Client: I have a nanobody designed against a DUF2794 domain-containing protein.

The target sequence is: MSNVTPFPSQSAQGAKGPVGQTGFDRLELQRIMDLYGRMVAAGHWRDYAIDLGREAAIFSAFRRSAERPEFRIEKRPSLRHRQGMWALIGEAGHVLKRGAELQGILAPVERRLLKIVGD

The starting design is: QVQLVETGGGLVQPGGSLRLSCTASGFLFDFFNMNWVRQAPGKGLEWLSGIEAFNGSTYYVDSVKGRFTISRDNAKNTLYLQMNSLQPDDTAVYFCARDLRGSVYGLEHMDYWGQGTQVTVSS

In silico complex, binder last:
Amino acid sequence: MSNVTPFPSQSAQGAKGPVGQTGFDRLELQRIMDLYGRMVAAGHWRDYAIDLGREAAIFSAFRRSAERPEFRIEKRPSLRHRQGMWALIGEAGHVLKRGAELQGILAPVERRLLKIVGD
Amino acid sequence: QVQLVETGGGLVQPGGSLRLSCTASGFLFDFFNMNWVRQAPGKGLEWLSGIEAFNGSTYYVDSVKGRFTISRDNAKNTLYLQMNSLQPDDTAVYFCARDLRGSVYGLEHMDYWGQGTQVTVSS
């Protein structure tokens, strides 16, 4: 009967249970997915991944269903009152921008979108 | 408090139909791709179908194409699987699962699963 019980670490409550998990709220996801959609329409991105860990929520954007994301958008609430809870991380894994506001750390991505259109 | 609850399973005769429902709570359902996966007795997991969050695109494993239809109602936070022309080898526990990827595929990217609903196709 154990094979009918979904994966003990991934059962109905999942391995990443809701308590202690960092997530994006609706306005945050709307902004991220709106930007994602514009980047897809511009031909830059084809896939994404969401990681909802204990310490951070991460949205990763990929040029292809490839091994390495071009950008990661990280929400880390423990840094809210210090360096800022939002970070944009580049392909090499370096923090490109960190800040208190989601809109503020998306500027490098927005510039890439504008460069395609107005270049 | 992510919860996924499957309903609609049961016993049907070969050639019959069932509609499975999966009610989601505790997360922003309309932003996640969703999947149906089944596990037949003594077998591993088999991905059946997926539906994308924003564009509503649907995908099916070849063995269920034309017989099964995935759909979602974002206003009700509910995922559906209409199953027609059921056969004995469709007997399994059926799960819905939240997908963390933009591409629909791969069991390793599904982080929350329902408890499952039993579907038994037998004369």

How does it sit?

Consultant: All the structures and binding effects here come from computational prediction, not from laboratory measurement. Numbering is sequential along each chain.

The binder's CDR1 lies against a target helix: L28 touches R26 and L29, D30 forms a salt bridge with R26, and F31 covers R26, L29, Q30 and M33. Binder F32 meets target I50, and F54 in CDR2 rests on target M33.

CDR3 follows a target strand, with binder L100 and G102 pairing backbone to backbone with I50 and Y48. Binder R101 forms a salt bridge with target D47, to which binder S103 also hydrogen-bonds. Binder F95, Y112 and Q115 meet the target's N-terminal loop.

Client: What does L28N do to the CDR1 leucine lying against target R26 and L29?

Consultant: It is predicted to diminish binding, so the starting design remains the running best. The mutant has no reliable placement. Polar asparagine is probably a poor substitute for leucine against those side chains' hydrocarbon portions.

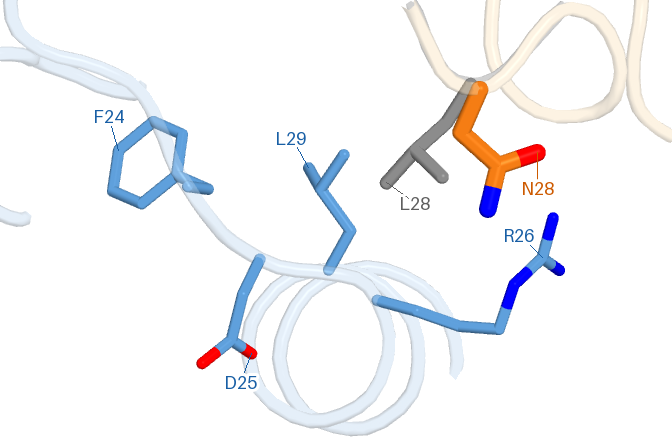
L28N overlaid on the earlier pose near target F24, D25, R26 and L29, with the old side chain gray, the new one orange and target residues blue. Only one of the repeated predictions is pictured each time, with dashes for its possible hydrogen bonds; the discussion ignores those that don't recur across predictions.

Client: And G102D, where the CDR3 backbone hydrogen-bonds to target D47 and Y48?

Consultant: That is predicted to impair binding severely, leaving the pose uncertain. A side chain may crowd the closely paired backbones, and this one also brings negative charge near target D47.

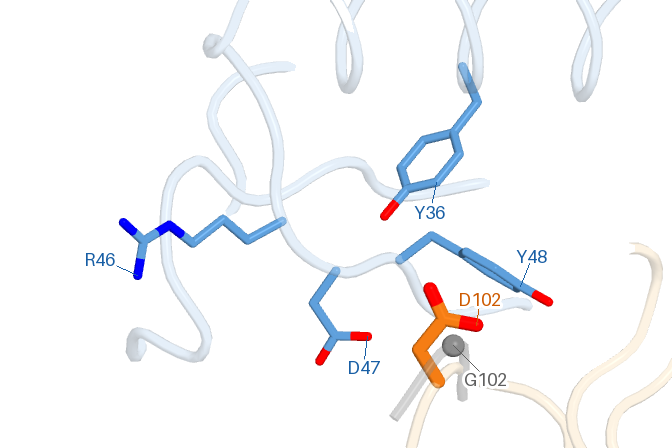
G102D overlaid on the earlier pose, with target Y36, R46, D47 and Y48.

Client: How about S103N+H109N in CDR3? S103 hydrogen-bonds to target D47, while H109 has no lasting contact.

Consultant: The pair is predicted to improve binding and becomes the running best. The pose shifts. N103 keeps the bonds to target D47, packs against it and reaches the backbone of target R46, while N109 grazes target V4. Binder Y105 gains hydrogen bonds to target D47 and S65. The longer amide plausibly extends the polar network, but neither substitution can be credited alone.

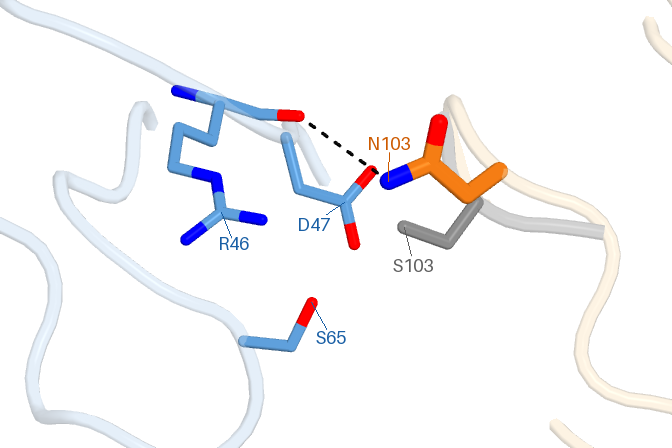
S103N with target R46, D47 and S65.

Client: What about L28F+F54P? L28 now touches target D25 and R26, and F54 touches target M33.

Consultant: Together they are predicted to be damaging, and neither is kept. In a shifted pose, F28 adds target L29, but P54 has no steady partner. Binder N103 trades its bond to target R46 for one to S65, and binder Y105 loses its bonds to target D47 and S65. Losing the ring against M33 may matter, although the two effects are entangled.

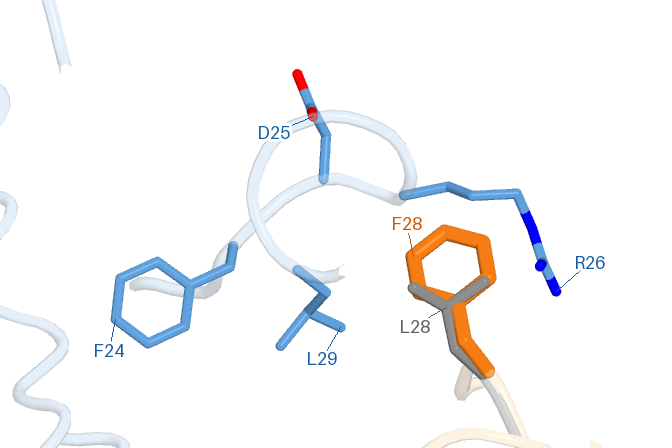
L28F with target F24, D25, R26 and L29.

Client: D30Y replaces the CDR1 aspartate paired with target R26. What follows?

Consultant: Binding is predicted to diminish sharply, and no dependable pose emerges. Tyrosine is bulky and neutral, so the missing attraction to the arginine is a likely cause.

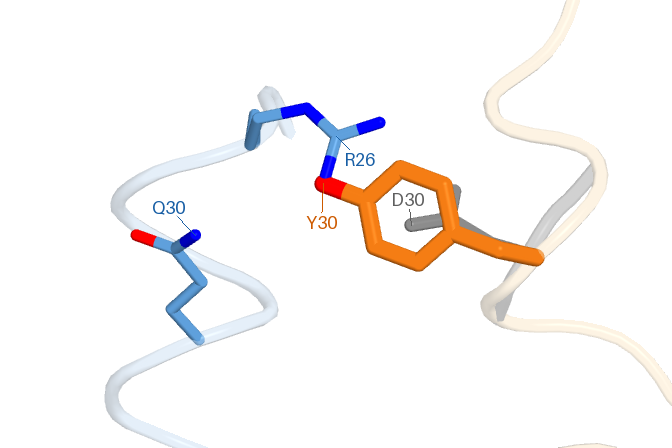
D30Y overlaid on the earlier pose, with target R26 and Q30.

Client: And L107I, at a CDR3 leucine that brushes target V4?

Consultant: It is predicted to impair binding. I107 makes no consistent contact, and binder Y105 loses its hydrogen bond to target D47. Branching nearer the backbone might alter the loop's shape, but the direct contacts explain little.

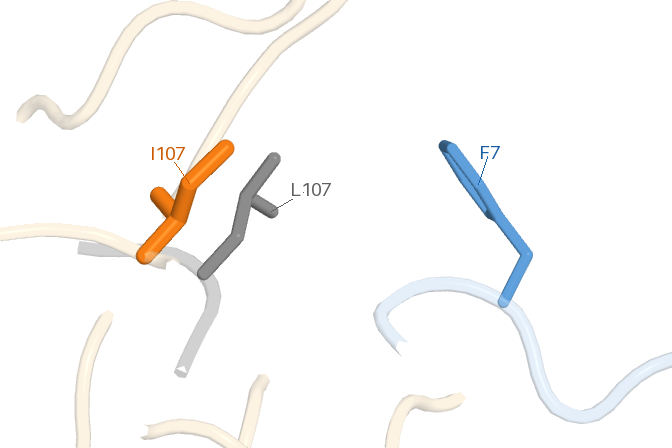
L107I with target F7.

Client: What of L100F, where the CDR3 backbone pairs with target I50?

Consultant: This mutant is predicted to boost binding, so L100F joins S103N+H109N in the running best. F100 preserves the backbone bond and adds packing against target A49. Binder R101 now touches target F62, and binder Y112 hydrogen-bonds to target Q21. Alanine's small side chain probably leaves room for a ring to cover the strand.

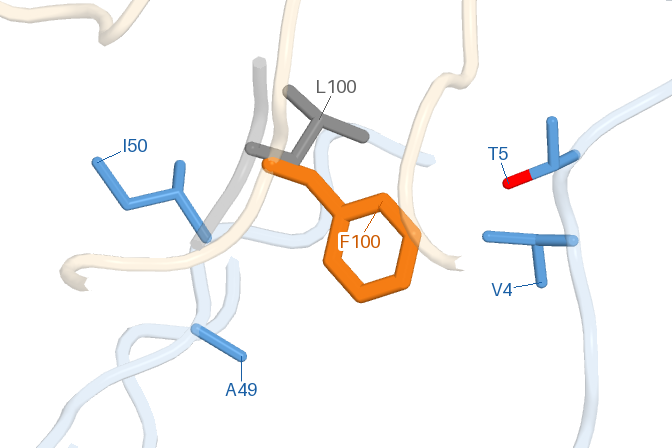
L100F with target V4, T5, A49 and I50.

Client: How does L28V+L107T fare? L28 currently rests on target R26, and L107 skims target T5.

Consultant: It is predicted to be very damaging, with no trustworthy placement. Both new side chains are shorter and branch near the backbone, which could cost reach or distort the loops. Either could be responsible.

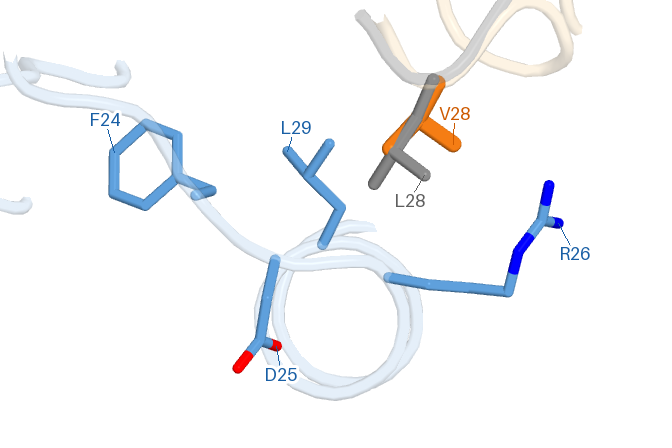
L28V with target F24, D25, R26 and L29.

Client: And L28F+N103Q? L28 contacts target R26, while N103 bonds to target D47 and the R46 backbone.

Consultant: The combination is predicted to diminish binding greatly. The pose moves, with F28 against target D25 and R26. Q103 retains most contacts but exchanges its side-chain bond to target D47 for one to S65, and binder F100 comes off target A49. The added bulk may displace CDR3, though this pair cannot show which substitution is at fault.

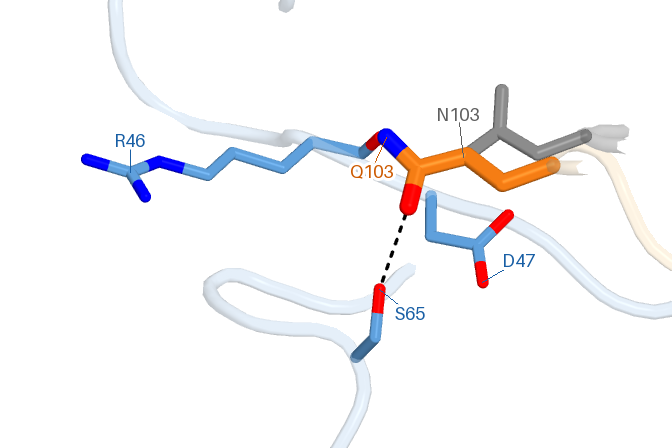
N103Q with target R46, D47 and S65.

Client: Suppose it is D30R+N103Q, changing the salt bridge partner of target R26 along with that same asparagine?

Consultant: That is predicted to impair binding heavily, and the mutant cannot be placed with confidence. R30 would set one positive charge against another at target R26. Repulsion is plausible, but glutamine may contribute too.

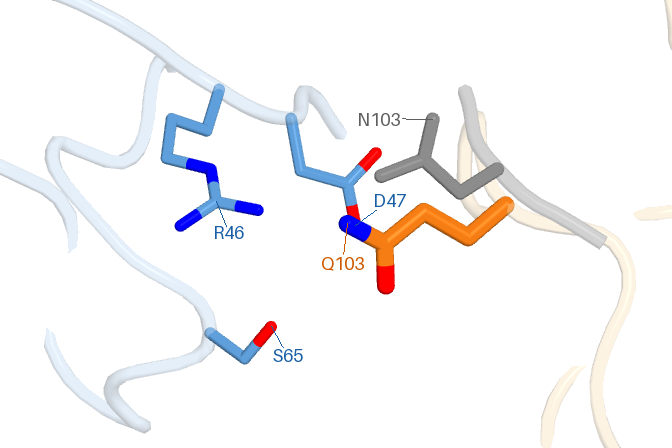
N103Q overlaid on the earlier pose, with target R46, D47 and S65.

Client: What about M110N+D111M in CDR3? M110 lightly touches target T5 and P6, and D111 has no regular target partner.

Consultant: The prediction is that it is highly damaging. No clear pose results, and the sparse original contacts do not explain why. One or both residues may support CDR3's own shape.

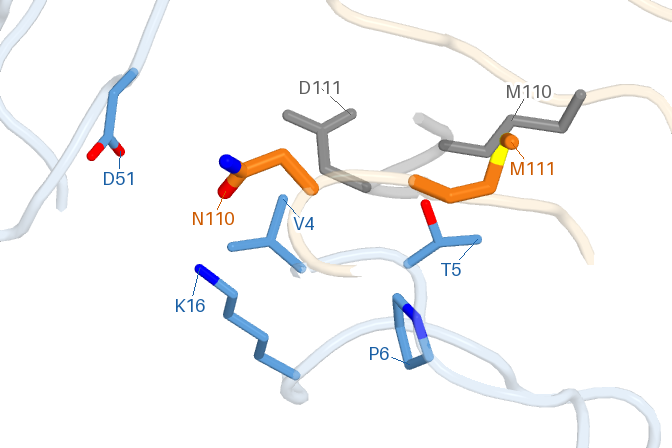
M110N+D111M overlaid on the earlier pose, with target V4, T5, P6, K16 and D51.

Client: And N109V, at the CDR3 asparagine that now grazes target T5?

Consultant: Valine there is predicted to diminish binding steeply, leaving no settled pose. So faint a contact hardly accounts for this. Asparagine may allow a loop conformation that valine resists.

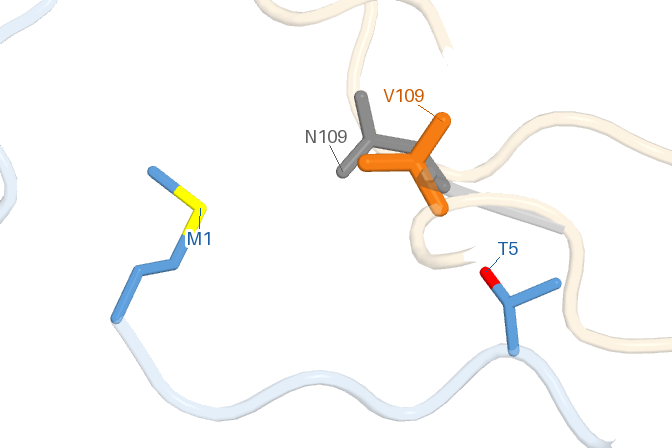
N109V overlaid on the earlier pose, with target M1 and T5.

Client: G102A+D111Y changes the glycine bonded to target D47 and Y48, plus the aspartate without a steady contact. What happens?

Consultant: It is predicted to impair binding severely, and its placement is unreliable. As with G102D, a side chain might obstruct the strand pairing. However, both mutants that replace D111 also fare badly, so alanine cannot take sole blame.

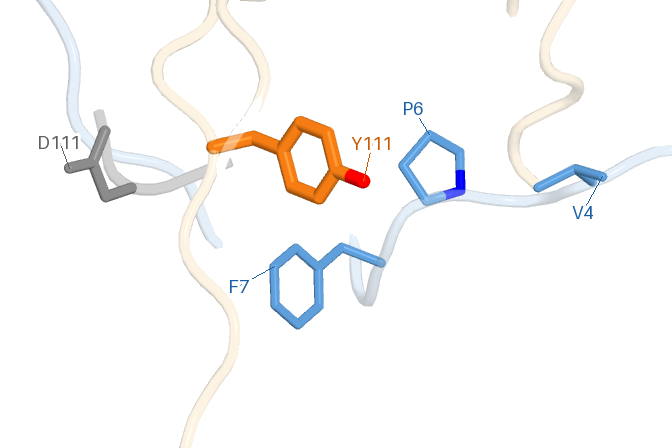
D111Y with target V4, P6 and F7.

Client: What does L28F do alone, at the leucine against target R26?

Consultant: By itself it is predicted to be strongly damaging, with no convincing pose. Considering the asparagine and valine mutants too, the site seems to suit leucine's particular size and shape as well as its nonpolar character.

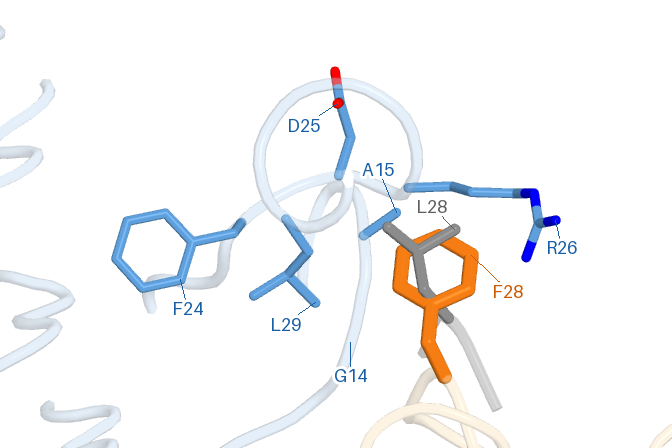
L28F with target G14, A15, F24, D25, R26 and L29.

Client: And F54W, at the CDR2 ring resting on target M33?

Consultant: It is predicted to improve binding and enters the running best. W54 keeps target M33 and also reaches Y36, V40 and Y48. The pose shifts, costing binder N103 its side-chain bond to target D47 and binder W113 a contact with target P8. The broader indole spans helix and strand, and that hydrophobic coverage probably outweighs the losses.

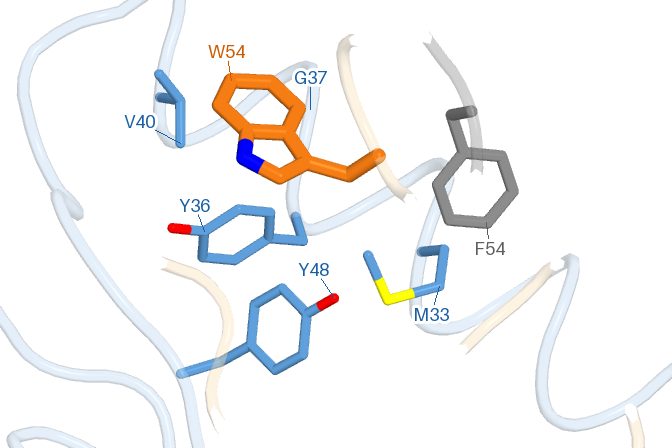
F54W with target M33, Y36, G37, V40 and Y48.

Client: How about G26E+N103F? G26 in CDR1 brushes target P18, and N103 still bonds to target R46 and D47.

Consultant: These are predicted to diminish binding greatly. In the altered pose, E26 finds no stable contact, F103 lies against target D47 without the hydrogen bonds, and binder W54 loses target Y48. A nonpolar ring likely suits this polar site poorly, though G26E may share the cost.

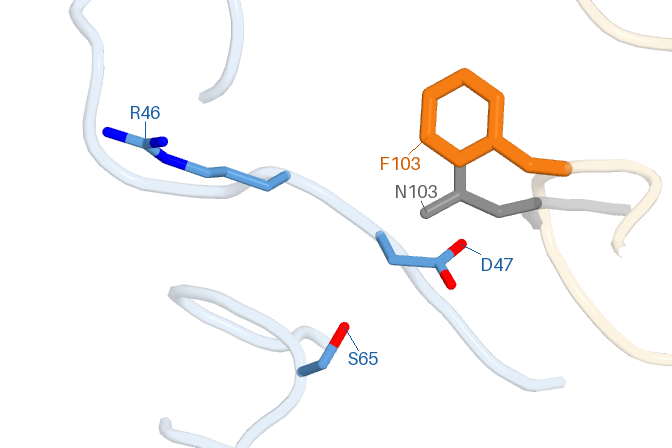
N103F with target R46, D47 and S65.

Client: Which design ranks highest overall?

Consultant: The one carrying F54W+L100F+S103N+H109N. It is predicted to improve binding greatly over the start, and its interface is modelled with confidence.

Its sequence is: QVQLVETGGGLVQPGGSLRLSCTASGFLFDFFNMNWVRQAPGKGLEWLSGIEAWNGSTYYVDSVKGRFTISRDNAKNTLYLQMNSLQPDDTAVYFCARDFRGNVYGLENMDYWGQGTQVTVSS

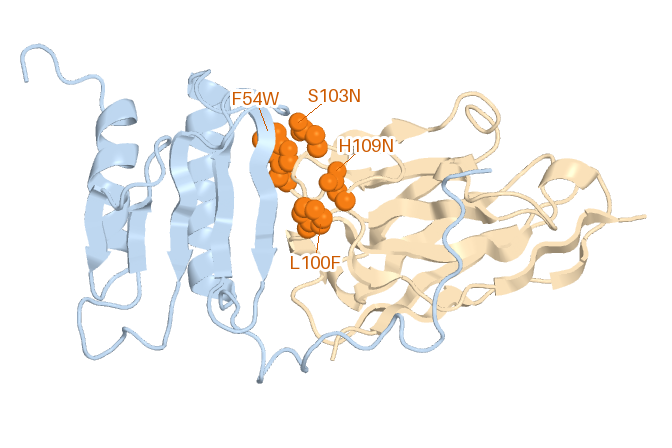
The whole final complex, with the target pale blue, the binder pale orange and side chains that differ from the start as orange spheres.

Client: So what does this target want from a binder?

Consultant: Along the target helix, the predictions favor binder L28 and an acidic D30 against R26, with binder F31 covering the neighboring surface. They favor a broad aromatic at binder position 54, where tryptophan spans target M33, Y36, V40 and Y48.

Along the strand, they favor backbone pairing through binder F100 and G102, with the ring over target A49. Around target D47 they favor a polar network of binder R101, N103 and Y105, while binder F32 covers target I50. The roles of F31, F32, R101 and Y105 rest on modelled contacts alone, and the predicted benefit of N103 is seen only together with N109.

The predictions argue against replacing binder L28, removing the charge at 30, adding a side chain at 102, or putting isoleucine at 107 or valine at 109. Larger residues at 103, proline at 54 and changes at 26, 110 and 111 also look unfavorable, though only paired substitutions speak to those. A CDR3 residue that hardly touches the target is not necessarily free to change.